The binder covers a surface of the bacterial sulfur reduction protein DsrE formed mainly by two helices and adjoining loop residues. One helix presents small and hydrophobic side chains beside an arginine, while the other is rich in acidic residues and ends in a methionine.

Target sequence: MEKVTIILQKPPYGKTNAAEAIRHALGGVSDGLDVQLILVNGGVLLAKKGQNDTGRGLTNLEEALKEDCLEMAVGVYADKLSLREQRLELTDLVEGIKVANGIEIAELIKESKATIIF

Starting minibinder, 63 residues: MKSFRDMTKDQLRAAVNRWRAIGLFDDERQYELALAFVDGKATEADIELLPPFFRPIARNLLQ

The two are predicted to dock like this:
Amino acid sequence: MEKVTIILQKPPYGKTNAAEAIRHALGGVSDGLDVQLILVNGGVLLAKKGQNDTGRGLTNLEEALKEDCLEMAVGVYADKLSLREQRLELTDLVEGIKVANGIEIAELIKESKATIIF
Amino acid sequence: MKSFRDMTKDQLRAAVNRWRAIGLFDDERQYELALAFVDGKATEADIELLPPFFRPIARNLLQ
């Protein structure tokens, strides 16, 4: 099974980057690929649980991450340094998201046949 | 569940609605077409009108 890495660097606010990352992850899973989604910089904000927004779509993105990506075994990793910079702790994150340091992230990328950045 | 192949029609319809809500379809026509595939009302000729991420799902729904 081929492995594909999707990296999200942009926060989900007012931008389509997070939705595009999820769309590609779902496309990879539907094609039978082994997909991992790595959240860095502002992208770690996608992992934040308990979103309560109206009309901004953050609650819908959280639900898609939980009900589609994680449920279909997409590996979701949040960068440890980025979490610290965004003042997020593990208890702030959607359950099932893994925390990875820079070395672990580099290893995940090296194992992948393709990497797509958003 | 680990695969879209294991989803019931109700579960898949719910997923299509989630995907619409986050903007994964280009327009209402694509969204309605995706639902038509779930409901067994679409054909192979319709697949190229779908966004790429949904095409493998649609192919599976045809057979």

All structures and outcomes described here are computed predictions, and none comes from an experiment.

At the outset, the binder's first helix carries Arg18, Trp19, Ala21 and Ile22, which lie mostly along the target's acidic helix and the loop before it. The binder's Leu24 and fourth helix meet the other target helix, and its N-terminal loop reaches both. Each step mutates the working design, the best binder so far, and is compared with it.

## Step 1: M1Y

Met1, at the tip of the binder's N-terminal loop, only grazes target Glu71 and Met72. With tyrosine in its place, computed binding goes up, and M1Y enters the working design. Tyr1 rests against target Ala73, and binder Phe53 gains a contact with target Leu26. The ring probably gives the chain end a firmer seat.

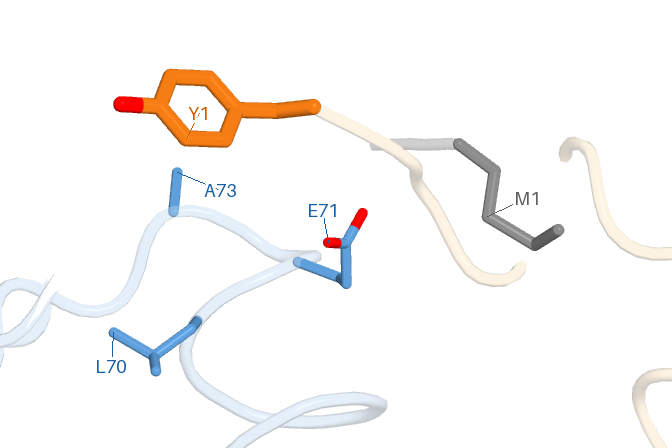
M1Y near target Leu70, Glu71 and Ala73, with the old side chain overlaid in gray, the new one in orange and target residues in blue. The close-ups each come from a single predicted structure, whose polar contacts are dashed; the text follows the consensus of the predictions, so the two can differ.

## Step 2: F4G

This mutation strips the same loop of Phe4, a ring lying against target Ser30. The variant scores far below the working design and is dropped. Gly4 holds no lasting contact, and the binder's Tyr1, Lys2 and Phe53 each lose an interaction, although its Pro56 reaches target Asp31. Lost bulk and added flexibility plausibly unsettle the whole loop.

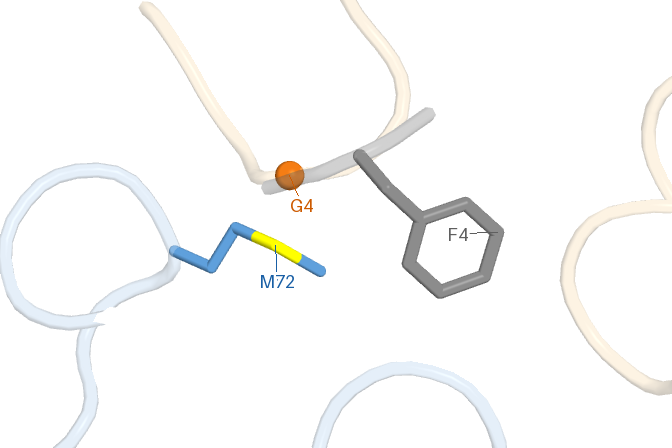
F4G beside target Met72, with the old binder overlaid on the new pose.

## Step 3: K2R+M7L+K9P+V38I

Binder Lys2 forms a salt bridge and a hydrogen bond with target Glu67, pairs backbones with Glu71, and lies against Glu71 and Met72. Binder Met7 brushes target Met72, while Lys9 and Val38, in the binder's first and second helices, have no stable partner on the target.

The modelled interaction gets stronger, and all four mutations are kept. Arg2 retains the backbone bond and the Met72 contact, Leu7 settles against Met72, and binder Phe4 gains target Leu26 and Val29. Better hydrophobic packing may contribute, but this step cannot assign credit to any single mutation.

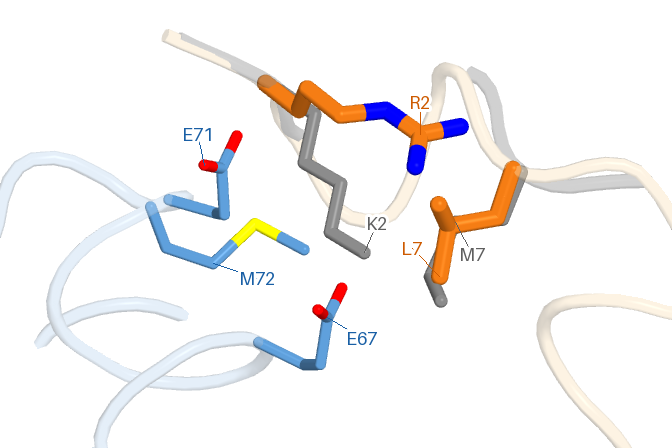
K2R+M7L with target Glu67, Glu71 and Met72.

## Step 4: R2N+F53T+P56T+I57Q

Binder Arg2 contacts target Glu71 and Met72. In the binder's fourth helix, Phe53 covers target Arg23 and Leu26, Pro56 meets Ser30 and Asp31, and Ile57 meets Ser30. Computed binding goes down sharply, and the set is discarded. The binder can no longer be placed reliably, perhaps because three nonpolar contacts become polar at once, though the individual effects cannot be separated.

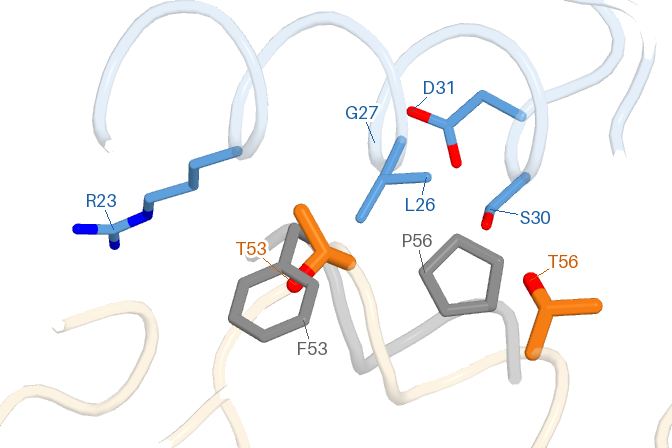
F53T+P56T with target Arg23, Leu26, Gly27, Ser30 and Asp31.

## Step 5: Y1M

Binder Tyr1, seated on target Ala73, reverts to methionine. The reversion is disfavored by the calculation, so tyrosine stays. Met1 only skims target Met72 and Ala73, and the losses include the backbone bond from binder Arg2 to target Glu71. As in step 1, the ring appears to steady its neighbors.

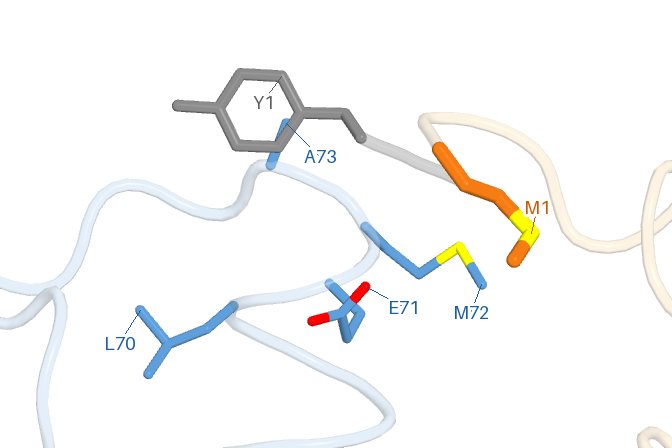
Y1M with target Leu70, Glu71, Met72 and Ala73.

## Step 6: R2E

The charge is reversed at binder Arg2, which bonds to the backbone of target Glu71 and leans on Met72. By the model, this variant is much less likely to bind, and it is set aside. Glu2 loses the bond and scarcely reaches Met72, while binder Tyr1 leaves target Ala73. Repulsion from the acidic helix is a likely cause.

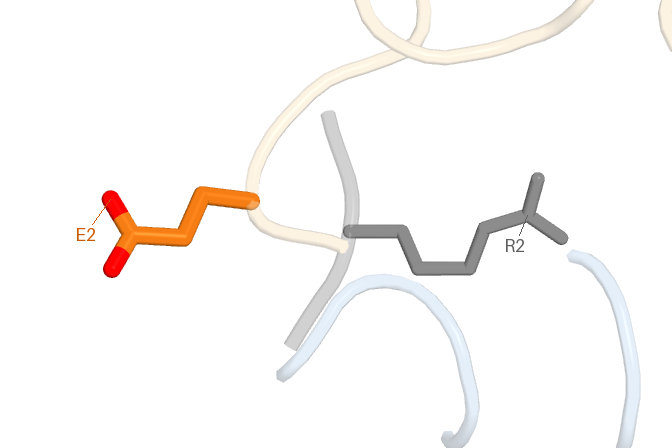
R2E with the old binder overlaid on the new pose and no target residue near enough to draw.

## Step 7: R18K

Arg18, in the binder's first helix, lies along target Glu63, Ala64 and Glu67 and forms a salt bridge with Asp68. Lysine scores below arginine and is not adopted. Lys18 bridges to both Glu67 and Asp68, and new salt bridges appear elsewhere, but packing against Glu67 is lost and binder Leu7 leaves target Met72. Arginine's broad, flat end may fit in a way that extra charge pairs cannot replace.

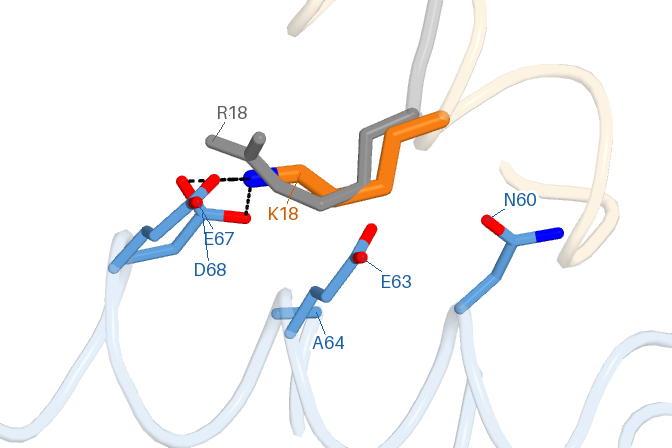
R18K with target Asn60, Glu63, Ala64, Glu67 and Asp68.

## Step 8: Y1R+L7F+L24S+I57W

Binder Tyr1, Leu7 and Ile57 touch target Ala73, Met72 and Ser30 respectively, and binder Leu24 covers target Ala19 and Arg23. The modelled interaction gets much weaker, and none of the mutations is kept.

Arg1 sits near the like charge of target Lys98, and Ser24 hydrogen-bonds to Arg23 but gives up Ala19. Trp57 adds hydrogen bonds and joins Phe7 on Met72, while binder Phe4 loses target Leu26 and Val29. Repulsion, crowding and lost hydrophobic cover could each contribute.

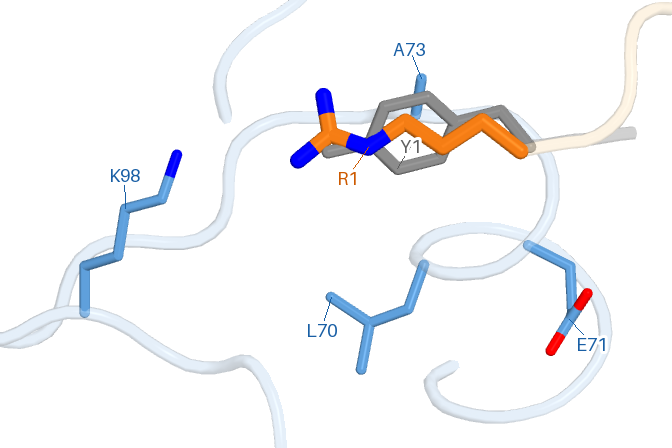
Y1R with target Leu70, Glu71, Ala73 and Lys98.

## Step 9: Q11E

Gln11 lies in the binder's first helix and makes no persistent contact with the target. Glutamate is favored by the calculation and joins the working design. Glu11 is equally free of the target, so contacts do not explain the gain. An effect on the binder's own helix is possible.

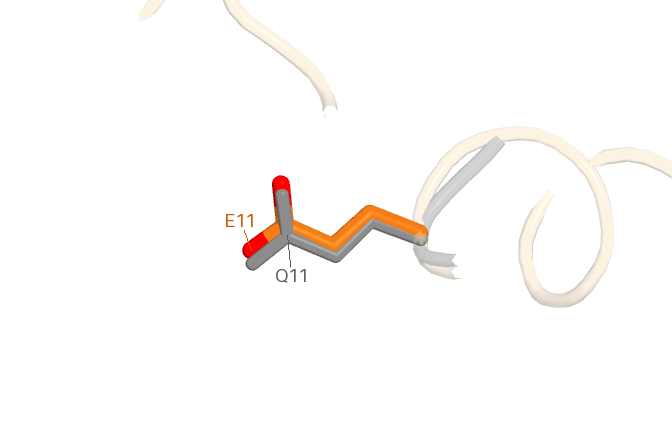
Q11E, with no target residue near enough to draw.

## Step 10: I57M

Ile57, in the binder's fourth helix, rests on target Ser30. With methionine, computed binding is essentially unchanged, and isoleucine stays. Met57 touches Ser30 only lightly, suggesting that close packing here matters little.

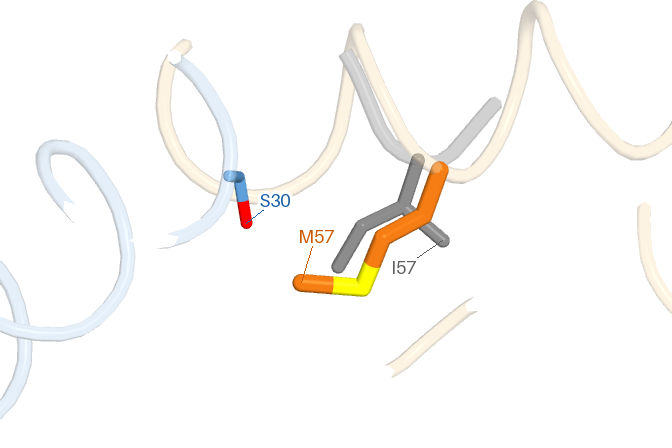
I57M beside target Ser30.

## Step 11: I47V

Ile47, in the binder's third helix, has no regular contact with the target. The valine variant scores about level with the working design and is not carried forward. Val47 also stays off the interface, which probably explains the tolerance.

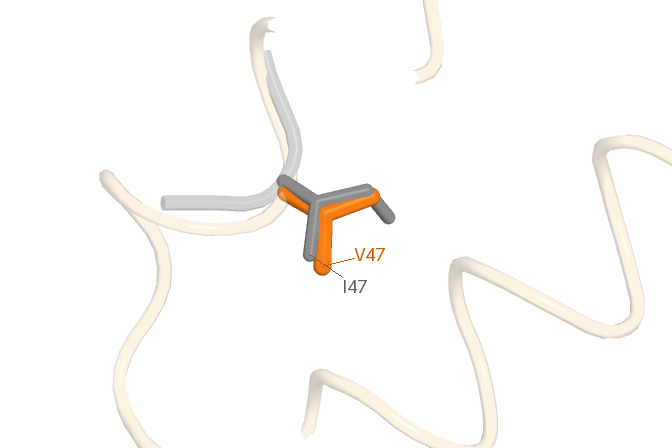
I47V, with no target residue within drawing range.

## Step 12: W19L

Binder Trp19 spans both target helices, lying against Leu26 and Asp68 and hydrogen-bonding to the latter. Leucine is strongly disfavored by the calculation, and tryptophan remains. No dependable pose emerges, presumably because leucine supplies neither the broad ring nor its hydrogen-bond donor.

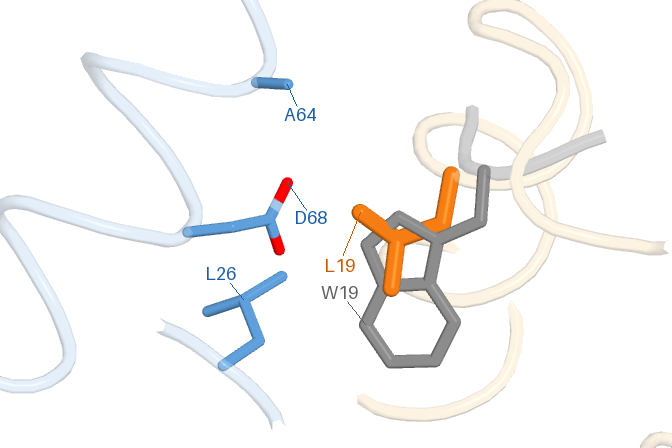
W19L with target Leu26, Ala64 and Asp68.

## Step 13: L7Y+G23N+F53A+P56A

In the binder's loops, Leu7 meets target Met72 and Gly23 grazes target Arg23. Binder Phe53 and Pro56 together cover target Arg23, Leu26 and Ser30. The combination scores far below the working design and is dropped. Its placement on the target is uncertain. As in step 4, losing Phe53 and Pro56 is a plausible cause, but the larger loop residues may also interfere.

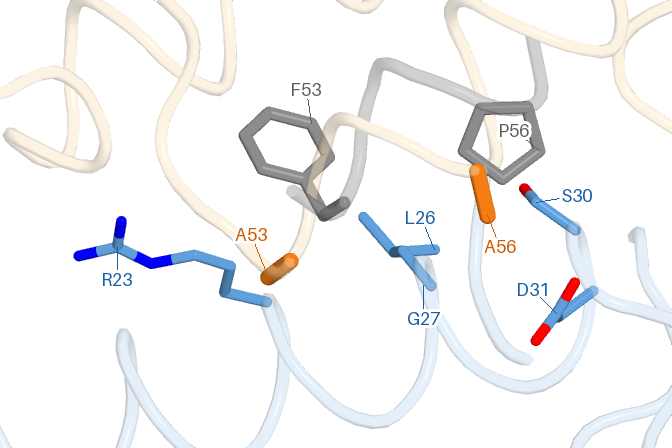
F53A+P56A with target Arg23, Leu26, Gly27, Ser30 and Asp31.

## Step 14: W19I

Isoleucine now replaces binder Trp19, the link between target Leu26 and Asp68. Computed binding goes down steeply, leaving the working design unchanged. As with leucine, the model finds no convincing arrangement, so hydrophobic character alone seems insufficient here.

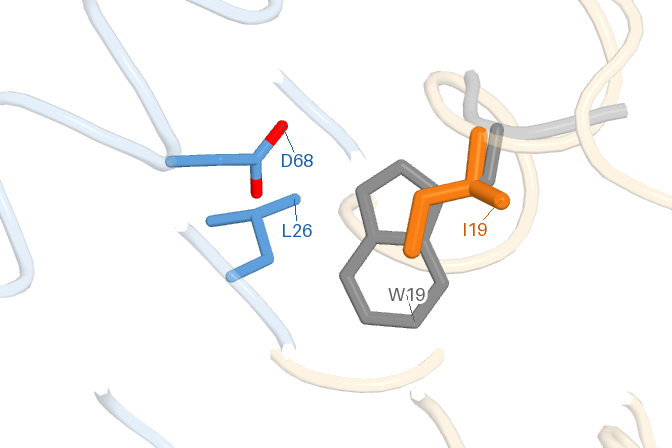
W19I with target Leu26 and Asp68.

## Step 15: F53E

Binder Phe53 lies across target Arg23 and Leu26 and makes a backbone hydrogen bond to Ser30. The glutamate variant is far less likely to bind, by the model, and is discarded. Glu53 forms a salt bridge with Arg23 and touches target Gly27, but loses Leu26 and the Ser30 bond. The charge pair apparently cannot repay the loss of aromatic packing.

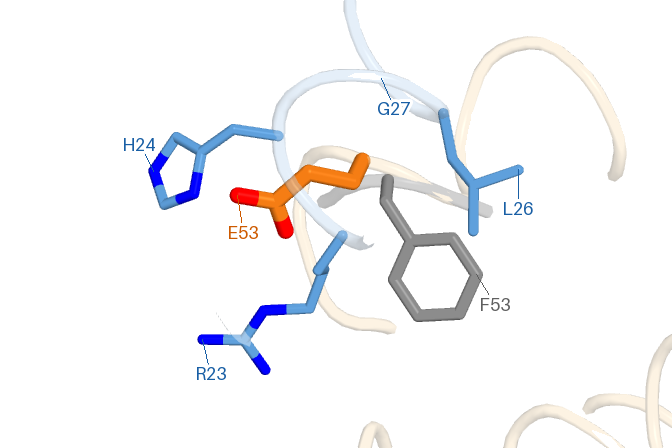
F53E with target Arg23, His24, Leu26 and Gly27.

## Step 16: L24E

Leu24, in the loop after the binder's first helix, sits against target Ala19 and Arg23. With glutamate, the modelled interaction gets far weaker, so leucine is retained. No reliable pose is found. Despite the nearby arginine, this patch probably calls for nonpolar cover, and burying a carboxylate there would be costly.

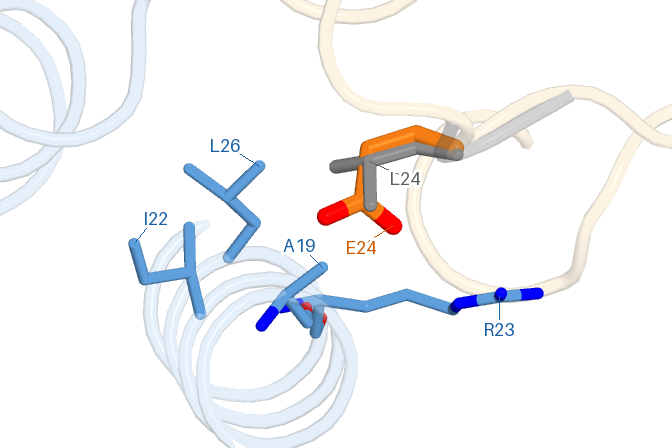
L24E overlaid on the earlier pose, with target Ala19, Ile22, Arg23 and Leu26.

## Step 17: R2K

Binder Arg2, in contact with target Glu71 and Met72, returns to lysine. Computed binding goes down, and arginine stays. Lys2 keeps both the backbone bond and the packing, so the contacts leave the difference unexplained. The reversion does suggest that K2R contributes to the gain in step 3.

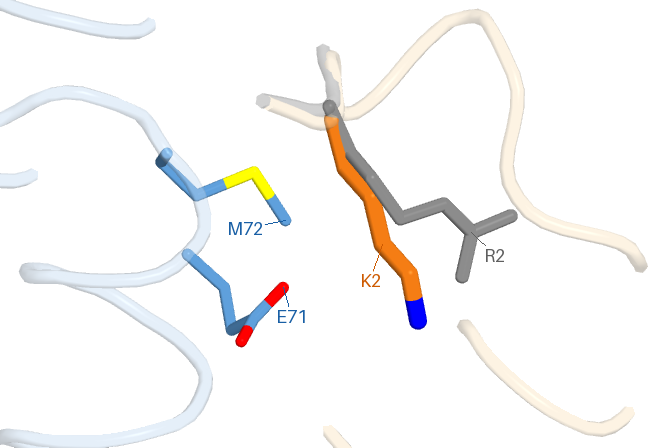
R2K with target Glu71 and Met72.

## Step 18: I22V

Ile22, in the binder's first helix, fits against target Asn60 and Leu61. Valine scores far below it and is not kept. Val22 has the same partners, and the binder even gains polar interactions with target Arg23. The contacts do not account for so large a drop, although the shorter side chain may fill the site less completely.

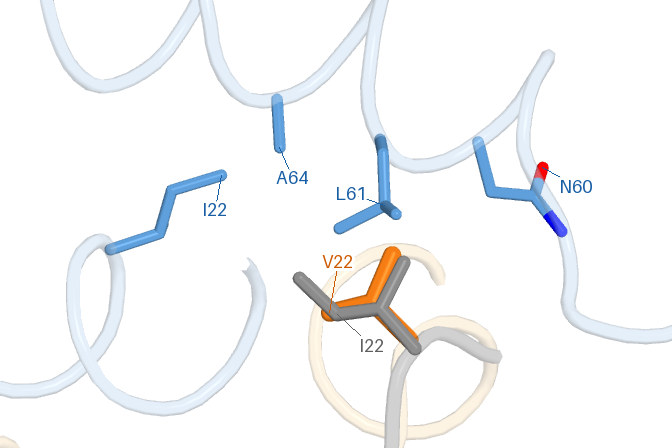
Binder I22V with the target's Ile22, Asn60, Leu61 and Ala64.

## The resulting design and the preferences of DsrE

The best design is the one reached in step 9. It carries M1Y+K2R+M7L+K9P+Q11E+V38I, scores far above the starting binder, and has a confidently predicted interface.

Final sequence: YRSFRDLTPDELRAAVNRWRAIGLFDDERQYELALAFIDGKATEADIELLPPFFRPIARNLLQ

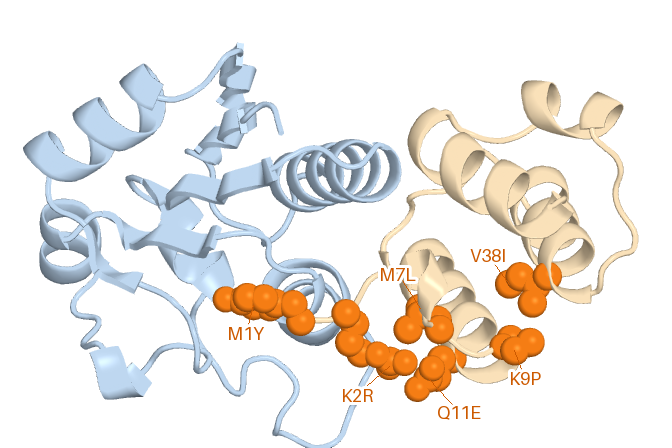
The whole complex, with the target in pale blue, the binder in pale orange and side chains that differ from the start as orange spheres.

The predictions favor a binder that keeps a large, mostly hydrophobic center. Its Trp19 joins target Leu26 to Asp68, Ile22 fits against target Asn60 and Leu61, and Leu24 and Phe53 provide nonpolar cover around target Arg23. Along the acidic helix, arginine is preferred to lysine at binder positions 2 and 18. The N-terminal loop does best with rings at positions 1 and 4, with Tyr1 on target Ala73 and Phe4 on target Leu26, Val29 and Met72. Binder positions 47 and 57 tolerate the conservative mutations tried, and Glu11 is favored without a steady target contact.

The calculations argue against shrinking the binder's Phe4, Trp19 or Ile22, and against glutamate at its positions 2, 24 and 53. On this surface, added salt bridges and hydrogen bonds repeatedly fail to make up for lost packing in predicted binding.